# A minibinder against a Helicobacter periplasmic protein

The target was a periplasmic protein from Helicobacter, or possibly one domain of it. Its site consisted mostly of loops beside a strand, offering both nonpolar side chains and accessible backbone.

Target sequence: MKALALGLLLSPLLALPTGEQLLREEQMQQPRAPLSAVFFSQKQPYTSWTRDYGVWQTKHILEIKALVKRVHINKIILNRGRCALLPILPSFVLNFGEKMDYEVFCEGSLRVEVDTDFGAQVFHLREDLPNDPS

Starting minibinder, 73 residues: SLWRRLKRYLNPNQRRAFFALMLIYRDEARERGLSDEEGRALIWSMVQTAFAGLSEETLRKVAEIMWEMRPML

Computed backbone of the complex, before any changes:
């Protein structure tokens, strides 16, 4: 009678996935989007202490953050090529929680296509309004 | 006429980025003492990165314009 109870315990072990099934399941489990992005502007006062009050410079910032352990960023395309960005590094790696800030040369709305080792990720961002410095 | 040629390929915002890149190139080339070959390679790398998404033909023309403008700095 107690031998029948051992037979029930073996049933869950027969459901163990094979190596092919594990690989297939991992492929079917699409990786989470590897990046998040925000688009905002910063007003930078003209810092001359001679009170040049009419000279405010606005920087438009794209900030990208890694949401996965490691992501390789190969290329960033802004507005299908109708916007530009700095810095000048063509490819780089972000580890989990790391960020990269770019100055971008457009405003309002931004389509960001990021080519990564996880594939392309596309963002459609609206610029957050700048905060006045106090 | 280089300015007219640049306007053919870049909008006003992109032209501001172009001039920012020229200043970066100048500082890098001066600091490192770049040869012509190294300077062309740096310009090409910067233009490809900053204006990614333009056609290769357009990128090559933008890079050529930047190379031709470099003595003006």
């Amino acid at each position: 009678m107690k031998a029948l109870a051992l037979g029930l315990l073996l049933s869950p072990l027969l459901a163990l996935p094979t190596g092919e099934q594990l690989l297939r399941e991992e492929q079917m489990q699409q990786p989470r989007a590897p990046l998040s992005a925000v688009f905002f502007s910063q007003k930078q006062p003209y810092t001359s202490w001679t009170r040049d009050y009419g000279v405010w410079q606005t920087k438009h910032i794209l900030e990208i953050k890694a949401l996965v352990k490691r992501v390789h960023i190969n290329k960033i395309i802004l507005n299908r090529g109708r916007c530009a960005l700095l810095p000048i590094l063509p490819s780089f790696v972000l580890n989990f929680g790391e960020k990269m800030d770019y100055e971008v040369f457009c405003e309002g709305s931004l389509r960001v296509e990021v080519d990564t080792d996880f594939g392309a990720q596309v963002f459609h961002l609206r610029e957050d309004l700048p905060n006045d410095p106090s | 006429s280089l300015w007219r040629r640049l306007k053919r390929y870049l909008n006003p915002n992109q032209r501001r980025a172009f001039f920012a890149l020229m200043l970066i190139y100048r500082d890098e080339a001066r600091e490192r003492g770049l040869s012509d070959e190294e300077g062309r390679a740096l310009i090409w790398s910067m233009v490809q990165t900053a204006f990614a998404g333009l056609s290769e033909e357009t990128l090559r023309k933008v890079a050529e314009i930047m190379w031709e403008m470099r003595p003006m700095l």

Every structure and binding effect described here was computed rather than measured.

At the start, the binder's Asn11 and Gln14 formed hydrogen bonds to the target's backbone at Arg82 and Gly81, respectively. Helix 2 of the binder lay against the target's Phe105, Leu86 and Ile88, while helix 3 met Ala84, Leu85 and Ile88. Each round altered the best design so far, called the reference.

## Helix 2 and the target's loops

Round 1 made Gln14Ile in helix 2, replacing a glutamine that bonded to the target's Gly81 backbone and rested against Arg82. The mutation seemed to diminish predicted affinity and was dropped. Isoleucine lay against the target's Cys83 and Ala84 instead, and the binder's Asn13 lost contact with Phe105. The new nonpolar contacts probably did not repay the lost hydrogen bond.

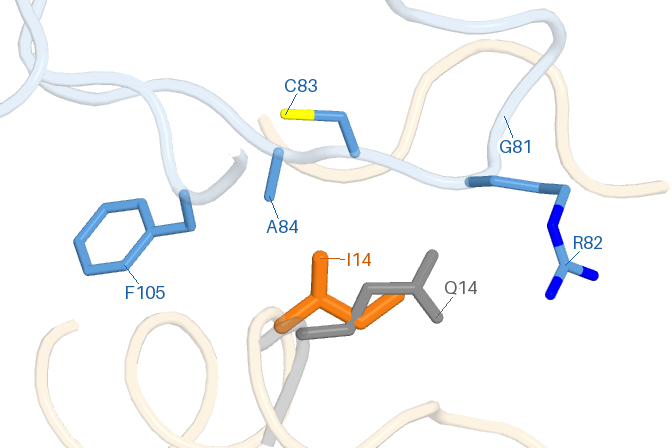
Gln14Ile beside target Gly81 to Ala84 and Phe105, with the old side chain gray, the new one orange and the target's residues blue. In every panel, a dashed line is a polar contact in that particular model; some don't hold up in repeat predictions, and the text doesn't count them.

Round 2 combined Leu21Met + Phe51Val. Leu21 in helix 2 had touched the target's Leu86 and Ile88, and Phe51 in helix 3 its Ala84. Taken as a whole, the variant was predicted to bind far less tightly than the reference. It could not be placed reliably on the target, so neither mutation could be singled out as the cause.

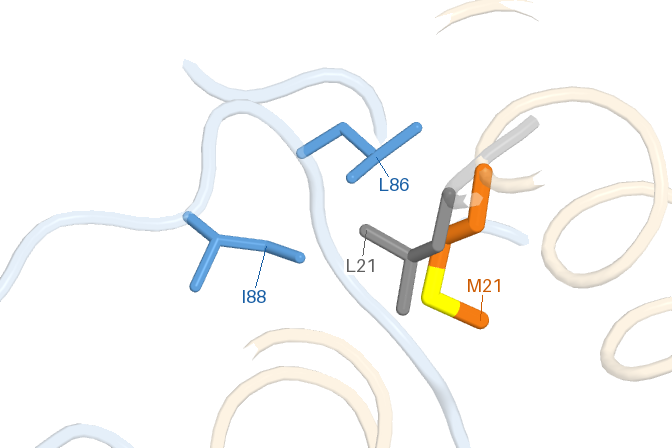
Leu21Met with target Leu86 and Ile88.

Round 3 introduced Arg16His in helix 2, where arginine lay against the target's Phe105. Engineered into the reference, the mutation loosened modelled binding. Histidine still met Phe105, so the contacts did not explain the loss.

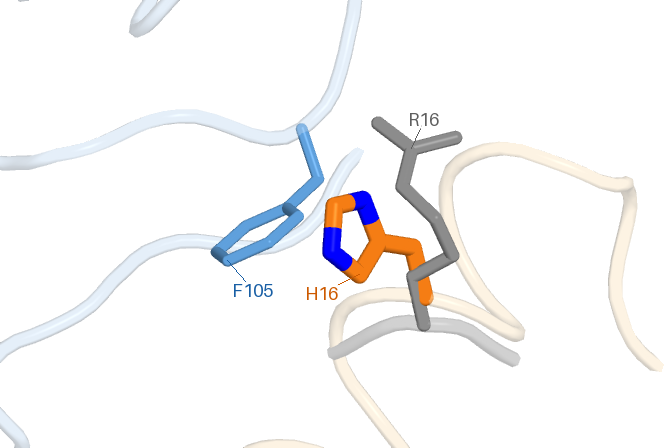
Arg16His beside target Phe105.

Round 4 made Ala17Gly at the next position, whose alanine also rested on the target's Phe105. The computed verdict was a gain, and the variant became the reference. Glycine only grazed the target's Ala84 and Phe105. Removing the methyl group may have let the helix settle differently against the loops, although glycine usually costs some helix stability.

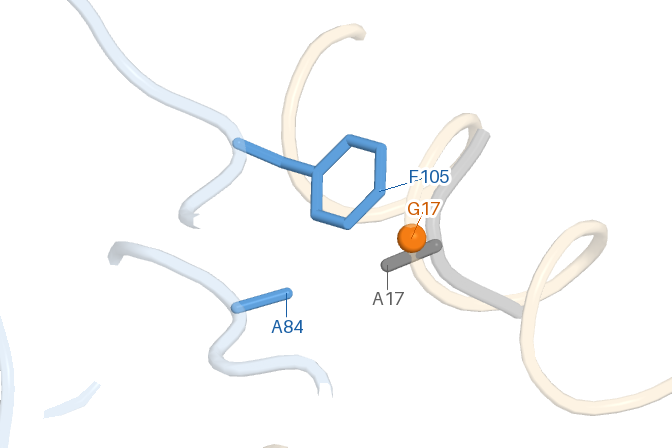
Ala17Gly with target Ala84 and Phe105.

Round 5 tested Gln14His. In the new reference, the glutamine bonded to the target's Gly81 backbone and touched both Arg82 and Cys83. The variant was expected to bind far less avidly than the reference. No dependable binding arrangement emerged, perhaps because a rigid ring fitted this spot less well than a flexible amide.

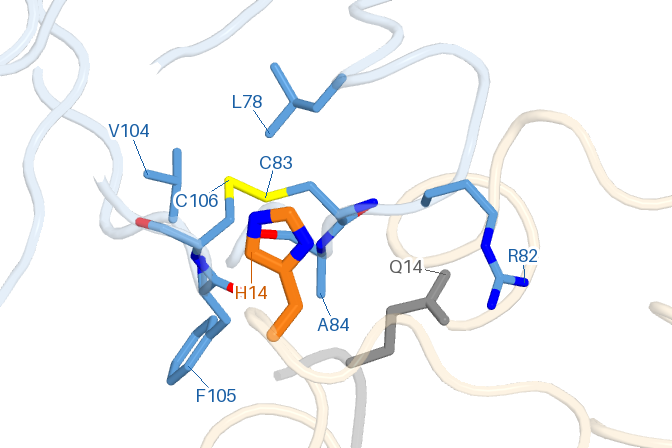
Gln14His laid onto the earlier design's pose, near target Leu78, Arg82 to Ala84 and Val104 to Cys106.

Round 6 made Arg16Met, again replacing the arginine that leaned on the target's Phe105. The mutation appeared to reduce predicted affinity. Methionine kept that contact, as histidine had, which suggested that arginine's charge or reach contributed something beyond packing.

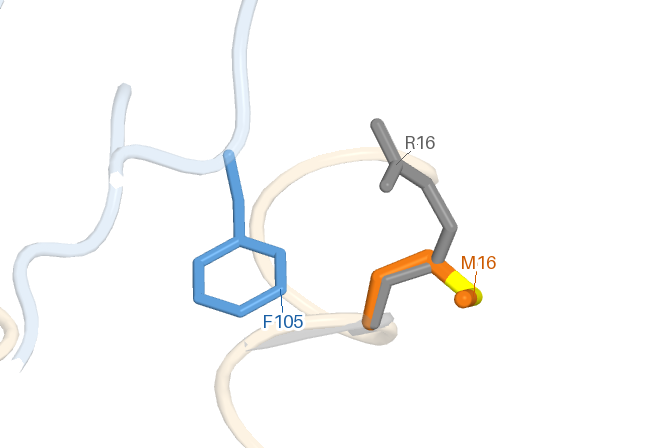
Arg16Met beside target Phe105.

## The binder's Gln14 and the end of helix 3

Round 7 paired Gln14His + Thr49Arg. The glutamine had engaged the target's Gly81 to Cys83, whereas Thr49 in helix 3 only brushed Ile76, Leu85, Leu89 and Pro90. Taken together, the mutations were predicted to give much weaker binding than the reference. The complex had no trustworthy geometry. Since Gln14His had done the same alone, the arginine's effect could not be judged.

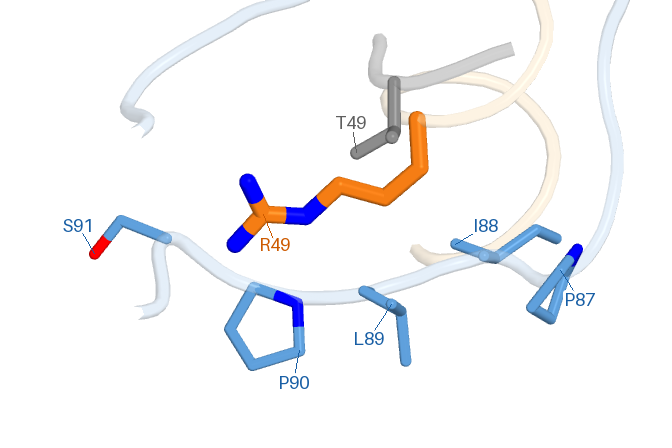
Thr49Arg with target Pro87 to Ser91.

Round 8 repeated Gln14Ile, now alongside Gly17, removing the amide that bonded to the target's Gly81. Built into this reference, the mutation greatly loosened modelled binding. This time the binder found no reliable placement, consistent with a branched, nonpolar side chain being a poor partner for exposed backbone.

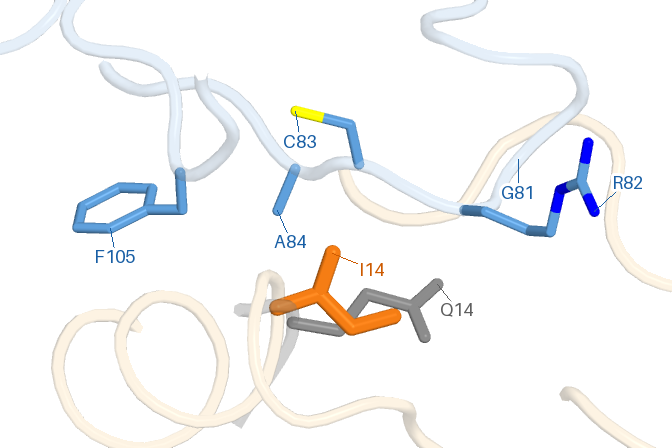
Gln14Ile with target Gly81 to Ala84 and Phe105.

Round 9 tried Gln14Arg at the same contact with the target's Gly81, Arg82 and Cys83. The predicted verdict was a large loss, and the binder's position was again uncertain. Arginine could in principle have donated a hydrogen bond, but its extra length, or its positive charge near the target's Arg82, may have interfered.

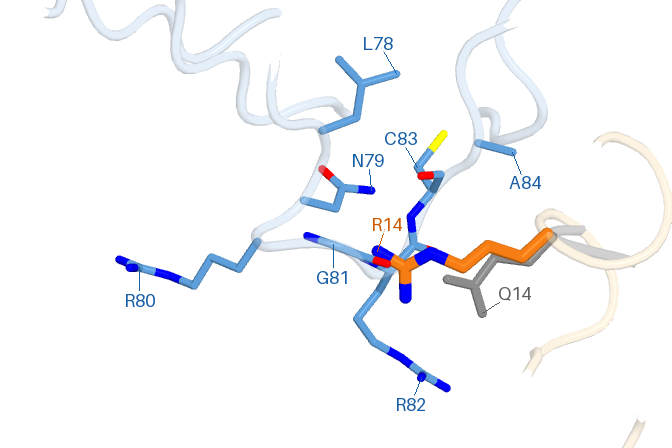
Gln14Arg laid onto the earlier design's pose, beside target Leu78 to Ala84.

Round 10 made Ala52Gln in the loop after helix 3, where alanine touched the target's Lys75. The variant was expected to bind much less avidly than the reference. Yet glutamine kept the Lys75 contact, reached the target's Ile76 and bonded to its backbone, while the binder's Thr49 gained contact with target Leu89. These additions did not explain the loss; accommodating a larger polar group may have cost more than it returned.

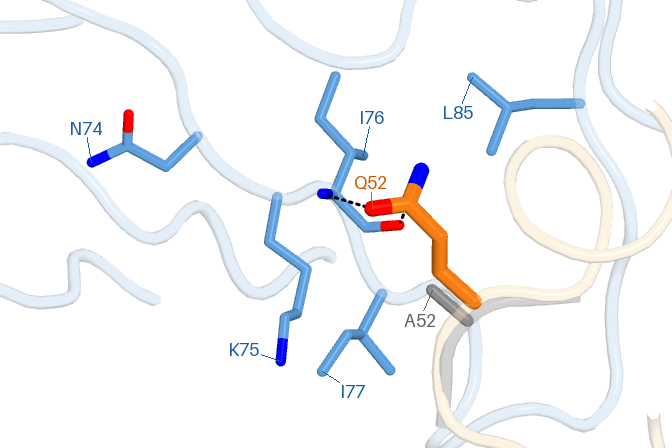
Ala52Gln with target Asn74 to Ile77 and Leu85.

Round 11 combined Gln14His + Ala50Met. The glutamine had bonded to the target's Gly81, and Ala50 in helix 3 had shared a backbone-to-backbone hydrogen bond with its Leu85. The pair seemed to diminish predicted affinity sharply. As with Gln14His alone, no credible complex emerged, leaving the methionine's effect unknown.

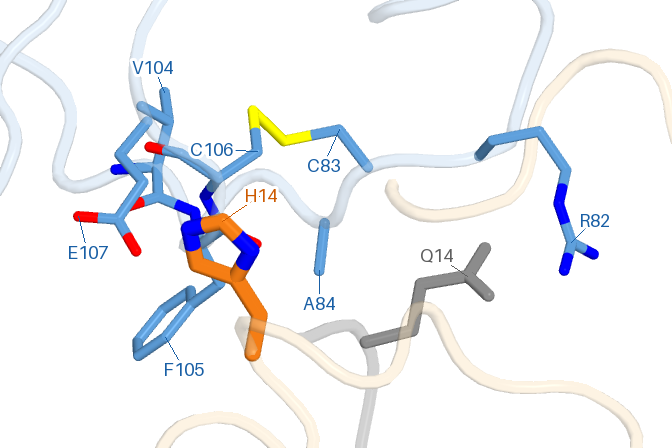
Gln14His laid onto the earlier design's pose, near target Arg82 to Ala84 and Val104 to Glu107.

## Around the target's Leu86

Round 12 made Leu21Ala + Ala41Arg. By then Leu21 only skimmed the target's Leu86, and Ala41 in helix 3 had no lasting contact with the target. Taken as a pair, the mutations were predicted to give looser binding than the reference. Ala21 still skimmed Leu86, and Arg41 found no steady partner. The cause was unclear, though the smaller residue at 21 might have weakened the binder's own packing.

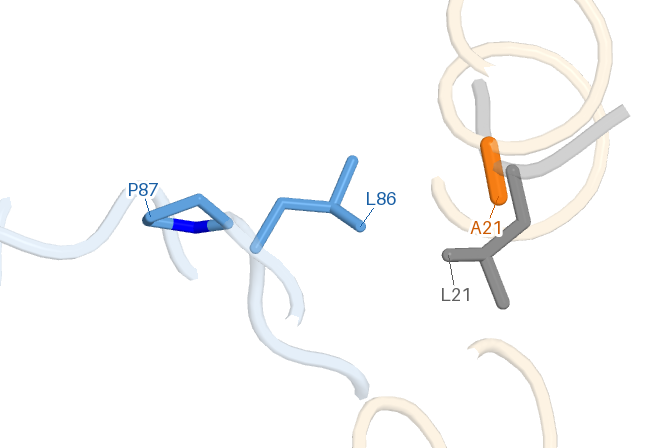
Leu21Ala beside target Leu86 and Pro87.

Round 13 combined Ile24Leu + Ala50Met. Ile24 in helix 2 had rested on the target's Leu86, while Ala50 made its backbone bond with Leu85. Engineered into the reference, the pair tightened modelled binding, and both mutations were carried forward. Leu24 lightly touched the target's Leu86 and Pro87. Met50 kept the backbone bond and spread over the target's Ala84, Leu85, Leu86, Pro87 and Phe105. A flexible, nonpolar side chain plausibly suited this hydrophobic patch, but neither mutation was tested alone, so the credit belonged to the pair.

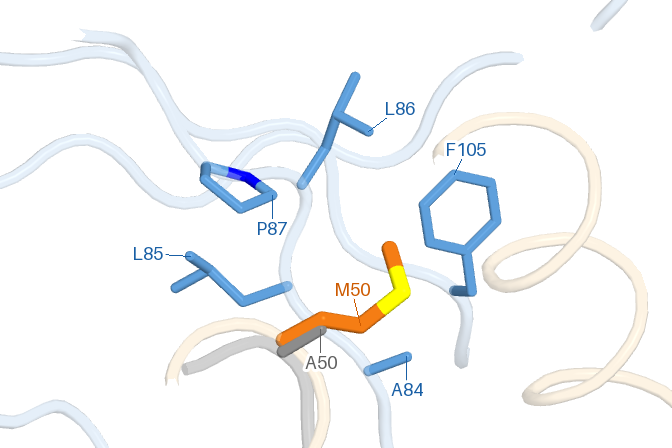
Ala50Met with target Ala84 to Pro87 and Phe105.

## Around the target's Gly81

Round 14 altered the loop after helix 3 with Ala52Gly + Leu54Met. Ala52 had lain against the target's Lys75 and Ile77, and Leu54 against its Gly81. The computed verdict was a large loss. Gly52 merely grazed the target's Ile76, Ile77, Leu78 and Gly81, and Met54 scarcely reached Gly81. The loop may have become too flexible to sit snugly, though each mutation's share was unknown.

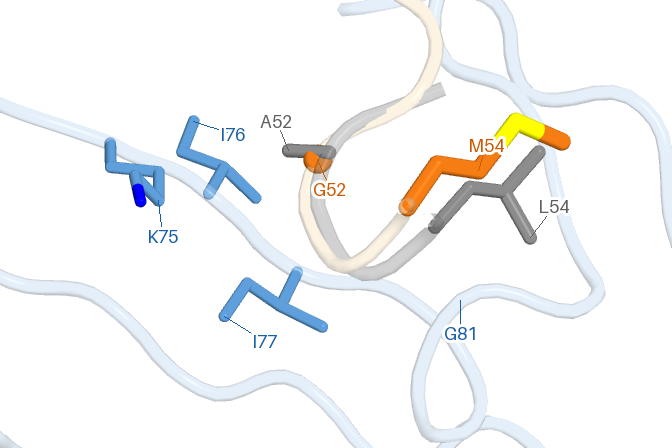
Ala52Gly + Leu54Met with target Lys75 to Ile77 and Gly81.

Round 15 placed Gln14His in the reference carrying Leu24 and Met50, where glutamine still bonded to the target's Gly81 and touched Arg82 and Cys83. The variant was predicted to bind far less avidly than the reference. Histidine reproduced all of those interactions, but the binder's Leu54 lost contact with Gly81. The hydrogen bond alone was apparently insufficient, and the shape of its donor probably mattered too.

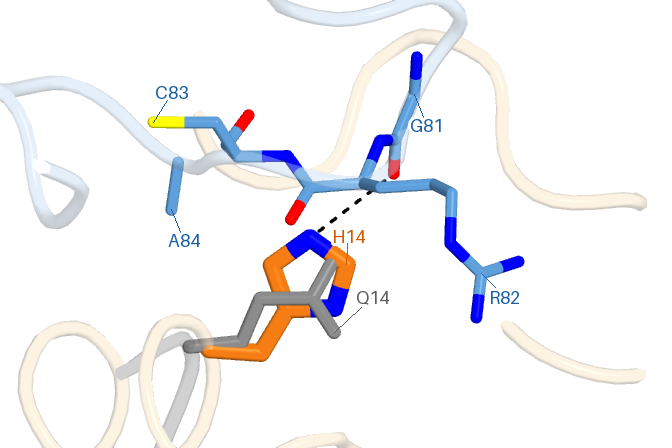
Gln14His beside target Gly81 to Ala84.

## Position 49 of the binder

Round 16 tested Thr49Arg by itself, replacing a threonine that now rested on the target's Pro87. The mutation seemed to lower predicted affinity greatly. Arginine lay against the target's Ile88 and Pro90 instead, nonpolar neighbours that probably offered little compensation for its charge.

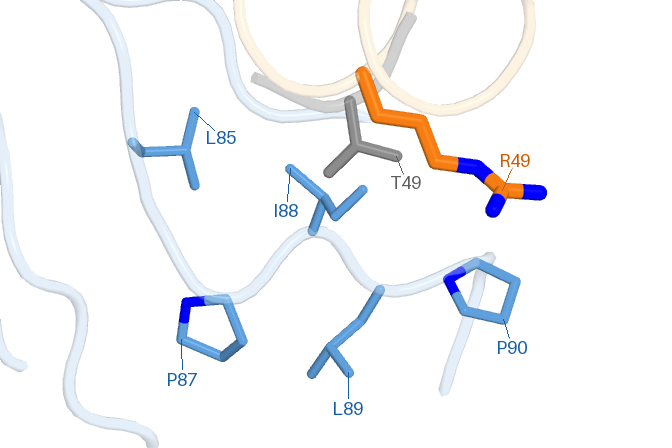
Thr49Arg with target Leu85 and Pro87 to Pro90.

Round 17 made Thr49Trp at the same contact with the target's Pro87. Taken alone, the mutation was predicted to give tighter binding than the reference, and it was kept. Tryptophan retained Pro87 and reached the target's Phe92 and its strand from Ile73 to Ile76, while the binder's Met50 gave up contact with Pro87. The broad indole ring likely covered surface that threonine was too small to reach.

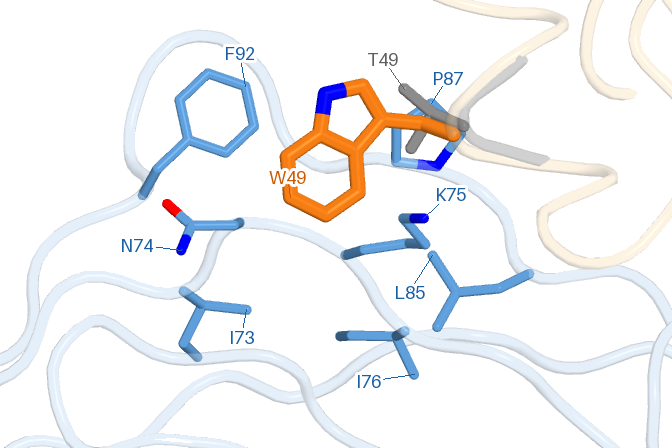
Thr49Trp with target Ile73 to Ile76, Leu85, Pro87 and Phe92.

Round 18 made Trp49Glu, replacing the ring that lay across the target's strand, Pro87 and Phe92. Introduced into the reference, the mutation greatly loosened modelled binding and was discarded. The binder sat differently, with glutamate hydrogen-bonded to the target's Asn79 and lying against that residue and Arg82. A carboxylate presumably could not replace the ring on a largely nonpolar surface.

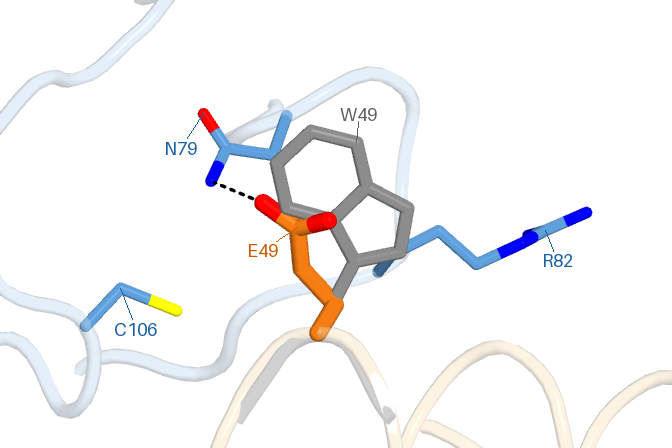
Trp49Glu with the old binder laid onto the new pose, near target Asn79, Arg82 and Cys106.

## The interface as a whole

The best design came from round 17 and carried Ala17Gly + Ile24Leu + Thr49Trp + Ala50Met. It was predicted to bind far better than the starting design, and its interface was modelled with confidence.

Final sequence: SLWRRLKRYLNPNQRRGFFALMLLYRDEARERGLSDEEGRALIWSMVQWMFAGLSEETLRKVAEIMWEMRPML

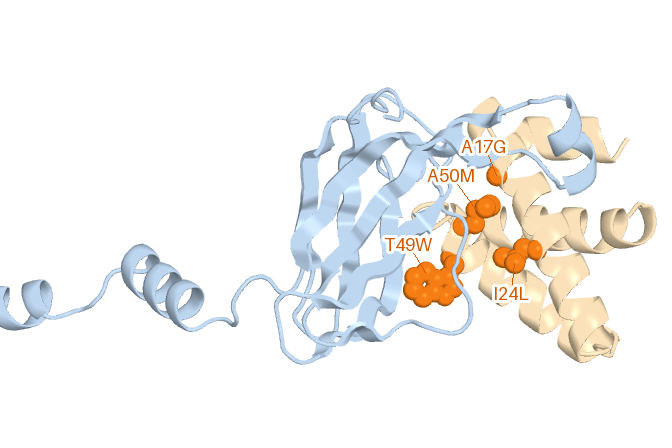
The final complex, with the target pale blue, the binder pale orange and the side chains that differ from the start as orange spheres.

The predictions favored a binder that combined well-fitted hydrogen bonds to the target's backbone with broad nonpolar packing. The binder's Asn11, Gln14 and the backbone of residue 50 supplied the bonds, to the target's Arg82, Gly81 and Leu85, respectively. For packing, the predictions favored tryptophan at 49, against the target's strand, Pro87 and Phe92, and methionine at 50, together with leucine at 24, near its Leu86. Facing the target's Phe105, they preferred arginine at 16 and the minimal glycine at 17. In the loop after helix 3, they favored keeping the small Ala52 against the target's Lys75 and Ile77.

They disfavored isoleucine, histidine or arginine in place of Gln14, histidine or methionine at 16, a charge of either sign at 49, and glutamine at 52, despite its added contacts. The binder's Leu21, Phe51 and Leu54 were changed only in double mutants, so the predictions supported keeping these nonpolar side chains more tentatively.